# A helical minibinder against nuclear transport factor 2

The starting design was a 64-residue minibinder that laid its first and third helices against nuclear transport factor 2 from Glarea lozoyensis. All structures and outcomes here came from a computer model, so they are plausible predictions that no measurement has confirmed.

Target sequence: MATHDYAELARQFTQAYYEFLNGDVYKLAGVYRDNSMLTFESDSFLGASSIVEHYNKQKVEGKVVVPATQDAQPSNDQGGVIVLVTGLIEIHTPDEVQSFKFSQVFQLLQDAQGFFVFNDVFKLVYG

Starting binder: SPEEEAVAFAPVIFTIIRVLADSELDEEEKRREIEEIIERYRERYGDEPADEVEEFVEKLLRSR

A model of the two together, with the target as the first chain:
């Protein structure tokens, strides 16, 4: 992993992840494991089912999560990758668009079933 | 089954992303590895699911 193009990895991961998140969120069940953890605004969710169920509950009509920046680097010496994303959550109504800043950190690991999200930390940013 | 395909799609895309980011592979080696990944997916899930993977990968490549 020391020889990966982390800028491209970050861009492509971010493009794919948020496309799934904004679309059929249940497709993400395959990229988490039973020991994956999400911390979402200080609330913790353990395991693929709990994490995806939470993201499903976060879907609101007119809401889209729009990544703006992304960076990645090794998270360990065994091929792990940490990815930091910043961007906007936009909520579109007939009258207006409201937006909220967010940051999200992923730790990606590799196992026999492939590349997956081990840690996921999401937080709104207020200034 | 459709349910099995749904949970397999994102993982195969993540695997392909990792190959694309591998700096130790030249472009021909990446192409060969990605073709092998998609062919195994086709063998397991059929032509239409594999075509969807190819379309998604093409989209990723256009954004490079």
């Amino acid at each position: 992993m020391a020889t990966h193009d982390y800028a491209e990895l970050a861009r492509q991961f971010t493009q794919a992840y948020y496309e799934f998140l904004n679309g059929d969120v249940y497709k993400l069940a395959g990229v988490y494991r039973d020991n994956s953890m999400l911390t979402f605004e200080s609330d913790s969710f353990l395991g693929a089912s709990s994490i995806v169920e939470h993201y499903n509950k976060q879907k609101v009509e007119g809401k889209v999560v729009v990544p703006a920046t992304q960076d990645a680097q090794p998270s360990n010496d065994q091929g792990g990758v940490i990815v930091l994303v910043t961007g906007l959550i936009e909520i579109h109504t007939p009258d207006e668009v409201q937006s909220f800043k967010f940051s999200q950190v992923f730790q990606l690991l590799q196992d026999a079933q492939g590349f997956f999200v081990f840690n996921d930390v999401f937080k709104l940013v207020y200034g | 089954s459709p349910e099995e395909e749904a949970v397999a799609f994102a993982p195969v895309i993540f695997t392909i992303i990792r190959v694309l980011a591998d700096s130790e592979l030249d472009e021909e080696e990446k192409r060969r590895e990605i073709e092998e990944i998609i062919e195994r997916y086709r063998e397991r899930y059929g032509d239409e699911p594999a075509d969807e993977v190819e379309e998604f990968v093409e989209k990723l490549l256009r954004s490079r």

The binder's first helix supplied most of the interface. Its Phe9, Ala10 and Ile13 gathered around target Phe20, while its Phe14 reached a hydrophobic patch formed by target Phe13, Val31 and Phe115. Farther along, binder Ile17 met target Gln12, and binder Arg18 lay against target Gln110 and Phe115. From the third helix, binder Phe56, Lys59, Leu60 and Ser63 lined the target helix that carries Gln15 and Glu19.

Every substitution was made in the binder. Each design was built from, and compared with, the best one up to that point, which we will call the parent sequence.

## The middle and end of the first helix

The first design changed isoleucine 17 to lysine, and our model estimated that this greatly diminished binding. The isoleucine had rested against target Gln12, whereas the lysine variant could not be placed reliably on the target. A likely reason is the cost of partly burying a charge where a hydrocarbon side chain had been.

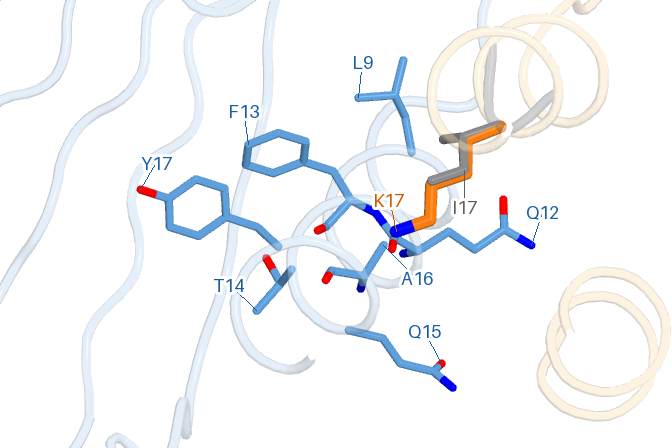
Isoleucine 17 to lysine, overlaid on the parent's pose near target Leu9, Gln12 and Phe13, with the old side chain gray, the new one orange and target residues blue. Only one of the repeated predictions is pictured each time, with dashes for its possible hydrogen bonds; the text follows the consensus of the predictions, so the two can differ.

Next came phenylalanine 14 to methionine, and this variant was predicted to bind less strongly than the parent sequence. Methionine still reached target Phe13 and Phe115, but both it and binder Pro11 were now out of contact with target Val31. New contacts elsewhere, including binder Phe9 with target Lys27, did not compensate. In this setting, the slender chain may have filled the patch less well than the ring.

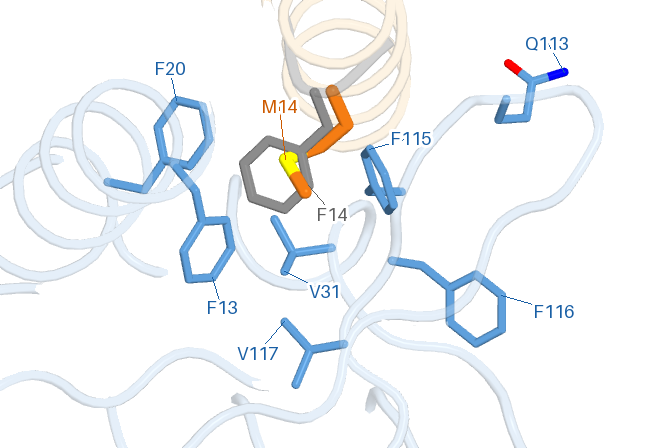
Phenylalanine 14 to methionine, beside target Phe13, Val31 and Phe115.

Another design combined phenylalanine 14 to methionine with threonine 15 to leucine and alanine 21 to histidine. Our model suggested that together they enhanced recognition of the target. This time Met14 reached target Val31 as well as Phe13 and Phe115. Leu15 leaned on the target loop at Gln113 and Gly114, where threonine had made no lasting contact. His21 kept alanine's contact with target Leu9, and exchanged backbone hydrogen bonds to target His4 and Asp5 for contact with Glu8 and a hydrogen bond to Gln12.

The wider coverage may have helped, but no single substitution could take the credit. All three were carried into the new parent sequence.

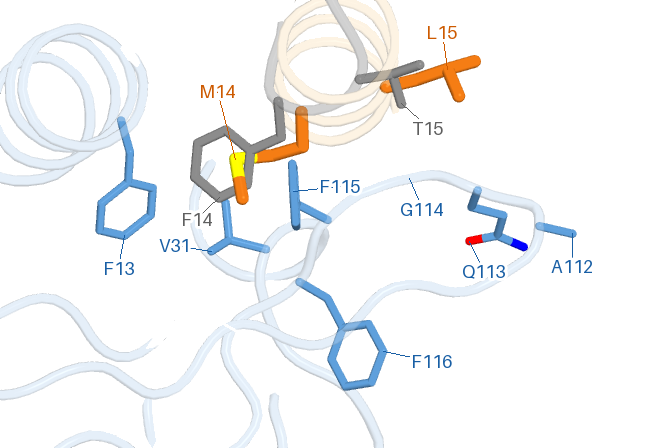
Phenylalanine 14 to methionine and threonine 15 to leucine, with target Phe13, Val31, Gln113, Gly114 and Phe115.

Changing histidine 21 to alanine along with tyrosine 45 to histidine appeared, in the model, to have little effect on binding. Ala21 gave up target Glu8 and Gln12, kept Leu9 and recovered the backbone hydrogen bond with Asp5, perhaps an even trade. Position 45, on the binder's second helix, had no consistent target partner with either residue. The parent sequence was retained.

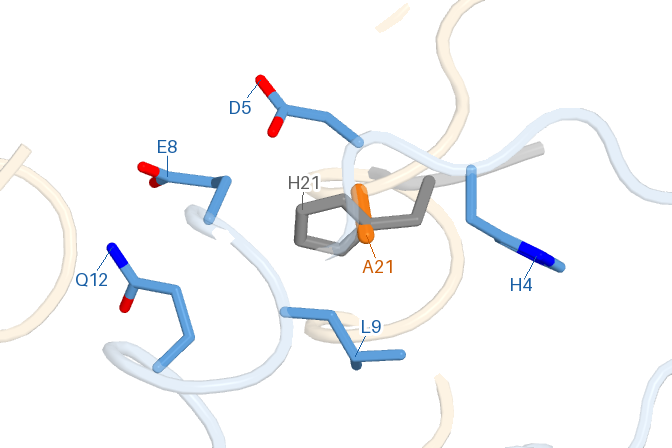
Histidine 21 to alanine, near target Asp5, Glu8, Leu9 and Gln12.

## The face shared by the first and third helices

With leucine 15 to threonine, leucine 60 to threonine and serine 63 to aspartate, the predicted interaction lost much of its strength against the parent sequence. Leu15 had touched the target's Gln113 loop, Leu60 had lain across target Gln12 and Gln15, and Ser63 had hydrogen-bonded to target Arg11 and Gln15. No dependable arrangement emerged for the variant. Replacing two leucines with small polar residues may have removed useful packing, though the aspartate could also have contributed.

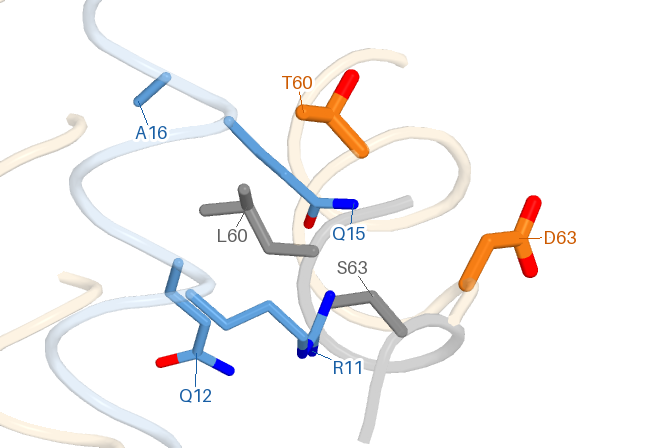
Leucine 60 to threonine and serine 63 to aspartate, facing target Arg11, Gln12 and Gln15.

For methionine 14 to alanine with leucine 20 to alanine, our model estimated sharply diminished binding. Met14 had occupied the target's hydrophobic patch, while Leu20 had only grazed target Gln12. With both shortened, the binder's placement became uncertain. An emptied patch is the natural explanation, although Leu20 might also have supported the binder's own fold.

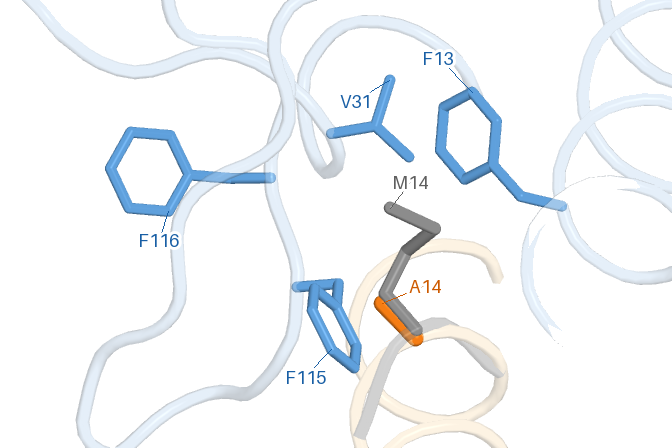
Methionine 14 to alanine, with target Phe13, Val31, Phe115 and Phe116.

Binding was then assessed for phenylalanine 9 to leucine, leucine 60 to arginine and leucine 61 to alanine; the variant was predicted to bind far less strongly than the parent sequence. Phe9 had contacted target Phe20 and Lys27, Leu60 had covered target Gln12 and Gln15, and Leu61 had just brushed that same Gln12. The model found no convincing complex afterward. The lost ring, a new positive charge near target Arg11 or a loosened binder core could each have been responsible.

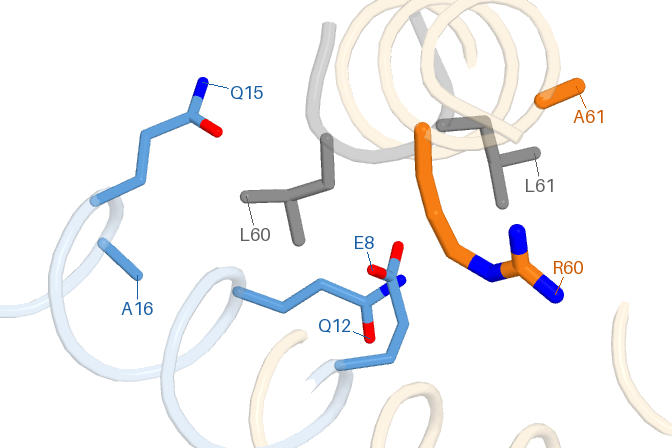
Leucine 60 to arginine and leucine 61 to alanine, near target Gln12 and Gln15.

The next design took isoleucine 13 to leucine, leucine 20 to phenylalanine and histidine 21 to tyrosine. Our model suggested that this severely hindered recognition of the target. Ile13 had sat against target Phe20, Leu20 at the fringe of target Gln12, and His21 among target Glu8, Leu9 and Gln12. Two bulkier neighbors may have crowded the end of the helix, but without a trustworthy structure of the variant, that remained a guess.

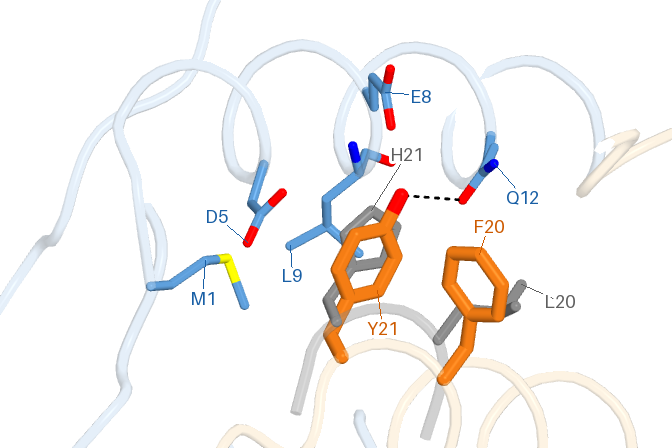
Histidine 21 to tyrosine and leucine 20 to phenylalanine, beside target Glu8, Leu9 and Gln12.

Isoleucine 17 to serine, leucine 60 to threonine and serine 63 to aspartate appeared to impair modelled binding greatly. Ile17 had contacted target Phe115, and the other two had held the target helix from Arg11 to Gln15. The variant had no well-defined position on the target. Both designs with this pair of third-helix substitutions had fared badly, which cast suspicion on the pair and left the effect of Ser17 unresolved.

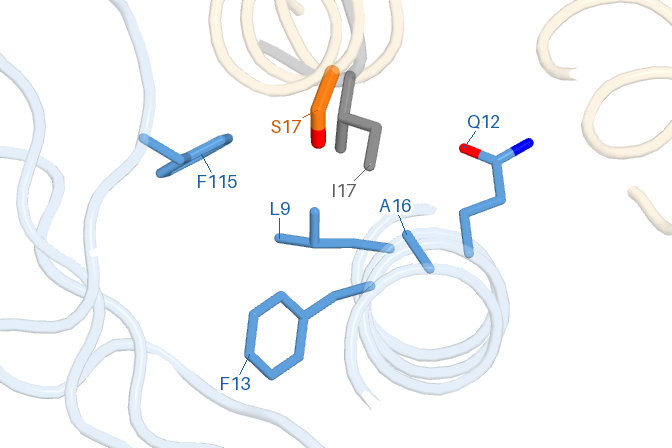
Isoleucine 17 to serine, overlaid on the parent's pose near target Gln12, Phe13 and Phe115.

## Around target Phe115 and Phe20

With arginine 18 to glutamate alone, the computed interaction lost strength against the parent sequence. Arginine had stretched along target Gln110, Gly114 and Phe115. Glutamate kept target Phe115, touched His4 and hydrogen-bonded to Gln110, but no longer reached Gly114. Binder Leu60 also lost target Gln12. Arginine's length, and perhaps its positive charge near target Asp111, seemed better suited to this edge of the site.

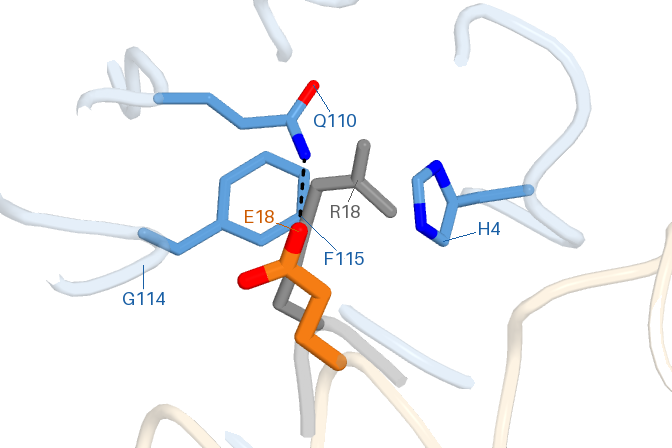
Arginine 18 to glutamate, with target His4, Gln110, Gly114 and Phe115.

Our model estimated that phenylalanine 9 to tryptophan diminished binding. The larger ring kept the same partners, target Phe20 and Lys27. However, binder Phe56 came away from target Phe20, and binder Arg64 lost a salt bridge to target Glu8. Tryptophan may therefore have held its own place at the expense of the third helix.

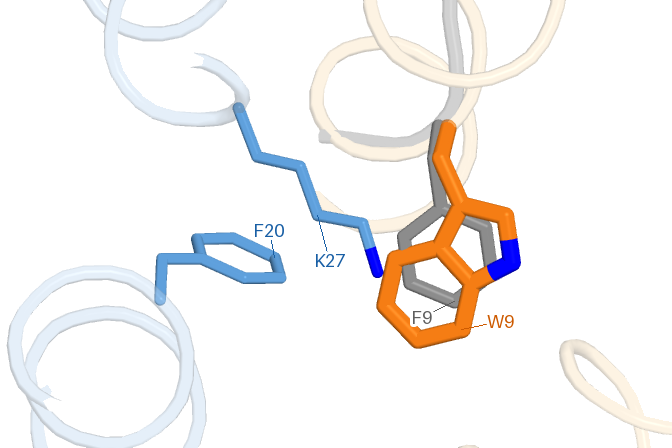
Phenylalanine 9 to tryptophan, against target Phe20 and Lys27.

The variant carrying alanine 10 to isoleucine and isoleucine 17 to methionine was predicted to bind much less strongly than the parent sequence. Ala10 had nestled against target Phe20 and Lys27, and Ile17 against target Phe115. The model could not settle on a bound arrangement for their replacements. Extra bulk at position 10 plausibly disturbed a close fit, though the methionine could not be ruled out.

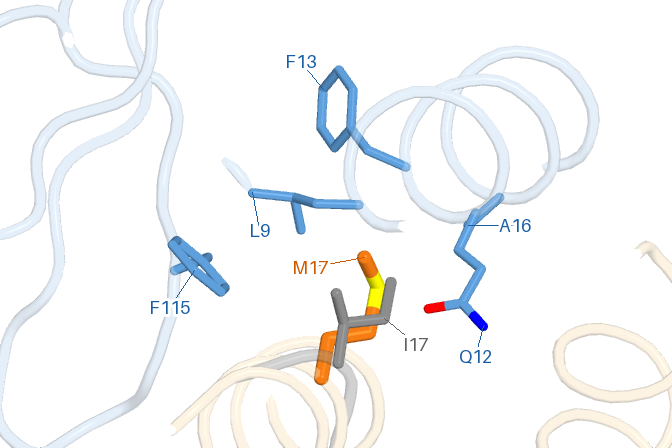
Isoleucine 17 to methionine, among target Leu9, Gln12, Phe13 and Phe115.

## The rim near target Arg11

Valine 7 to alanine was paired with serine 63 to asparagine, and our model suggested that they enhanced recognition of the target. Neither residue at position 7 made a persistent contact. Asn63 only skimmed target Arg11, whereas serine had hydrogen-bonded to target Arg11 and Gln15. The contacts therefore did not explain the gain. Both substitutions passed into the parent sequence.

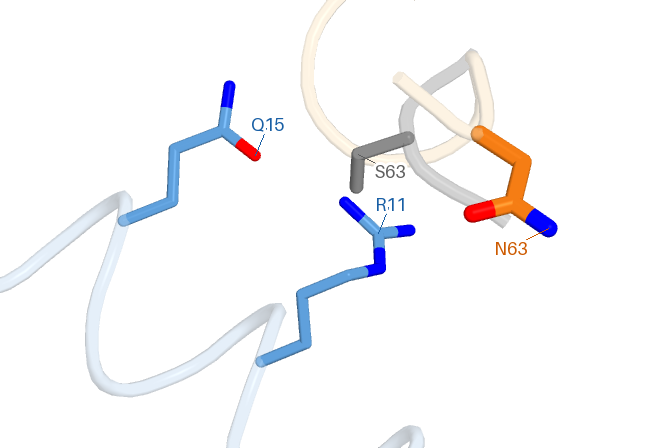
Serine 63 to asparagine, near target Arg11 and Gln15.

## Along the length of the first helix

Arginine 18 to glutamate, tried on this new parent sequence, appeared to impair predicted binding severely. Here arginine had also donated a hydrogen bond to the backbone of target Asp111. Glutamate bonded to target Gln110 and touched Phe115, but lost Asp111 and Gly114. A new salt bridge from binder Glu52 to target Lys27 did not rescue it. A charged glutamate side chain cannot act as a donor, which may explain the larger penalty this time.

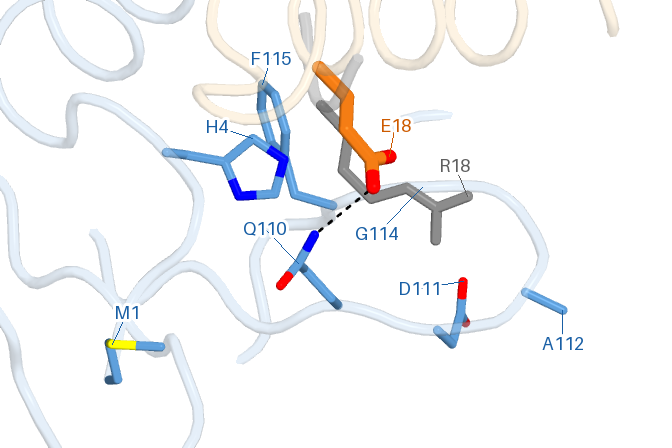
Arginine 18 to glutamate, with target Gln110, Asp111, Gly114 and Phe115.

With isoleucine 17 to valine, the modelled interaction lost strength against the parent sequence. Isoleucine had pressed against target Phe115, while valine scarcely reached target Phe115 or Leu9. Both side chains are branched and hydrophobic, and they differ by a single carbon, so reach probably mattered here as well as greasiness.

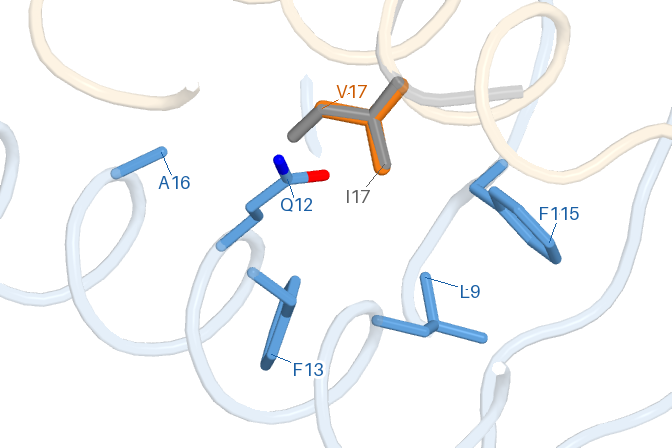
Isoleucine 17 to valine, near target Leu9 and Phe115.

Our model estimated that proline 11 to alanine boosted binding. Both residues touched target Gly30, and the difference showed nearer the binder's amino terminus. There binder Glu3 gained contact with target Tyr26, and binder Ala6 with target Tyr26 and Lys27. Proline lacks the backbone hydrogen needed for regular helical bonding, so removing it may have let the helix lie closer along the target. Ala11 joined the parent sequence.

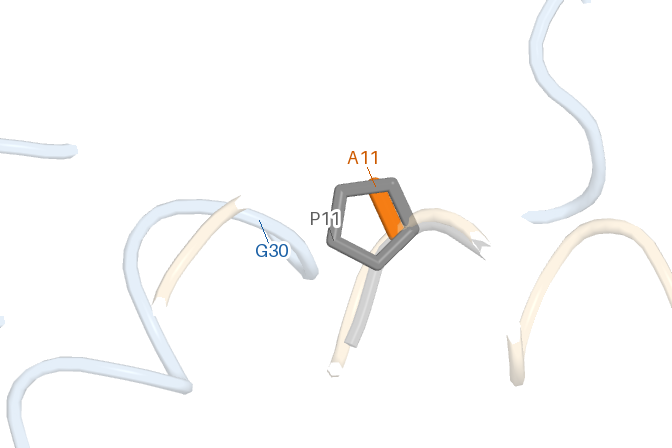
Proline 11 to alanine, beside target Gly30.

Binding was next assessed for leucine 15 to threonine; the variant was predicted to bind about as strongly as the parent sequence. Leucine had covered target Gln113 and Gly114, whereas threonine touched only Gln113 and hydrogen-bonded to its backbone. That bond may have offset losses elsewhere, which included binder Ile17 with target Phe115 and binder Arg18 with target Asp111. Leucine stayed.

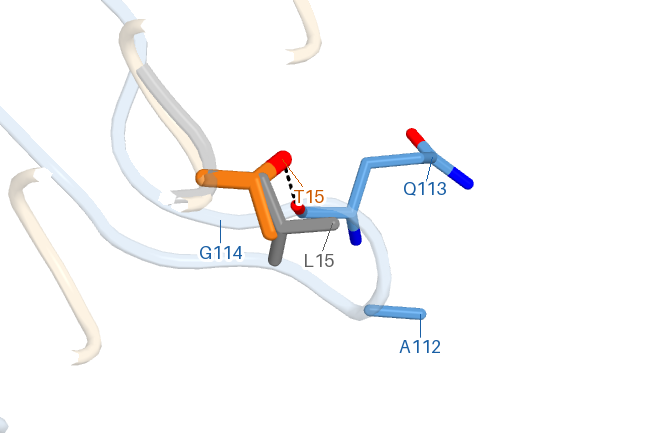
Leucine 15 to threonine, with target Ala112, Gln113 and Gly114.

One design changed alanine 10, isoleucine 13 and arginine 18 each to phenylalanine. Our model suggested that this greatly hindered recognition of the target. Phe10 kept target Phe20 and Lys27 and spread onto neighbors including Phe13, Tyr17 and Val31. Binder position 13 moved from target Phe20 to Gln12 and Ala16, and Phe18 gained target His4 but lost the bond to Asp111. Binder Met14 and Ile17 lost target Phe116 and Phe115, respectively. Despite their new contacts, the rings may have pushed the helix into a poorer fit.

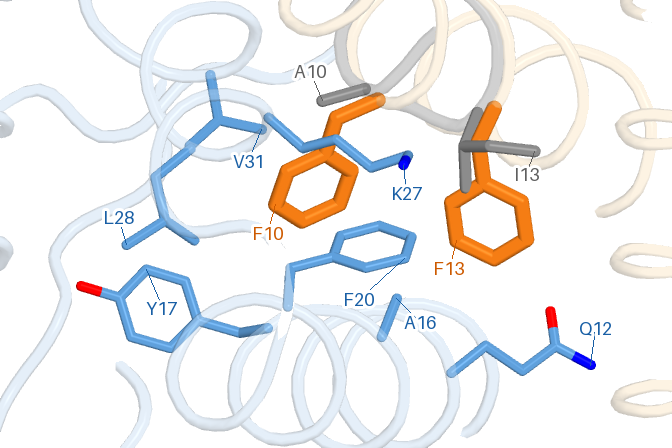
Alanine 10 and isoleucine 13 to phenylalanine, among target Ala16, Tyr17, Phe20, Lys27 and Val31.

Alanine 7 to valine appeared to have essentially no effect on predicted binding. Either residue rested on target Ala29, although with valine, binder Glu3 and Ala6 lost target Tyr26. This hinted that Asn63 had mattered more in the earlier pairing, but the parent sequence had since changed at position 11, so the comparison was imperfect. Alanine was retained.

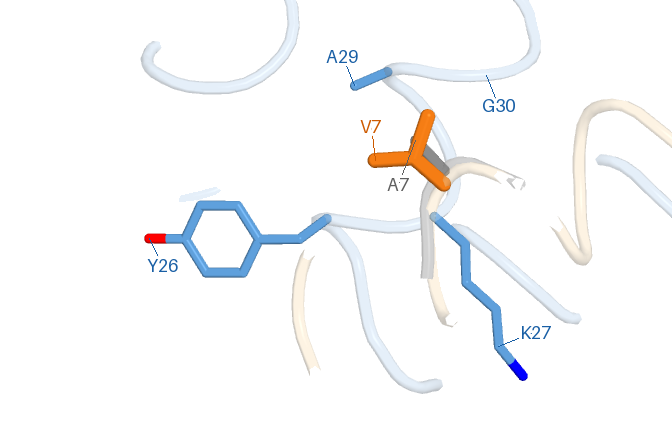
Alanine 7 to valine, near target Tyr26, Lys27, Ala29 and Gly30.

## The interface as a whole

The best design overall was the one that introduced proline 11 to alanine, and it was predicted to bind far better than the start. It also carried valine 7 to alanine, phenylalanine 14 to methionine, threonine 15 to leucine, alanine 21 to histidine and serine 63 to asparagine.

Final binder: SPEEEAAAFAAVIMLIIRVLHDSELDEEEKRREIEEIIERYRERYGDEPADEVEEFVEKLLRNR

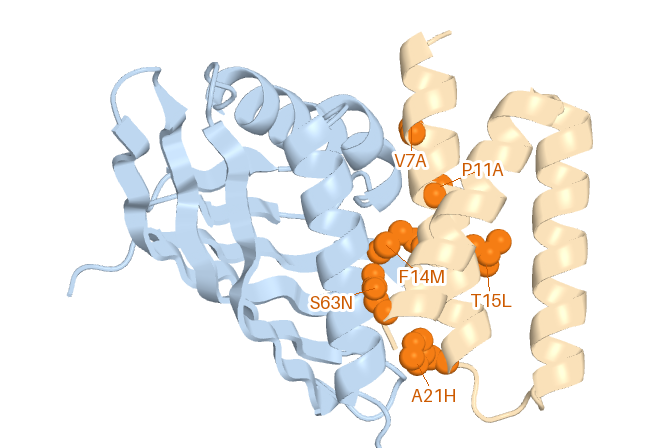
The final complex, with the target pale blue, the binder pale orange and side chains that differ from the start as orange spheres.

The predictions favored a first helix with a closely fitted hydrophobic face and alanine in place of proline at position 11. Around target Phe20, that meant binder Phe9 over tryptophan, with Ile13 and probably a small residue at position 10. Near target Phe115, it meant isoleucine at binder position 17 and a sizable hydrophobic residue at 14, where methionine was favored only alongside other substitutions. Binder Arg18 suited the target's Gln110 to Phe115 stretch, while binder positions 7, 15 and probably 21 were more tolerant.

On the third helix, the favored designs kept Phe56 and Leu60 against the target helix, and the best paired Lys59 with target Glu19. The predictions argued against lysine or valine at binder position 17 and glutamate at 18. On the weaker evidence of combined substitutions, they also discouraged trimming position 14 to alanine, making position 60 polar or charged, and adding bulk at position 10.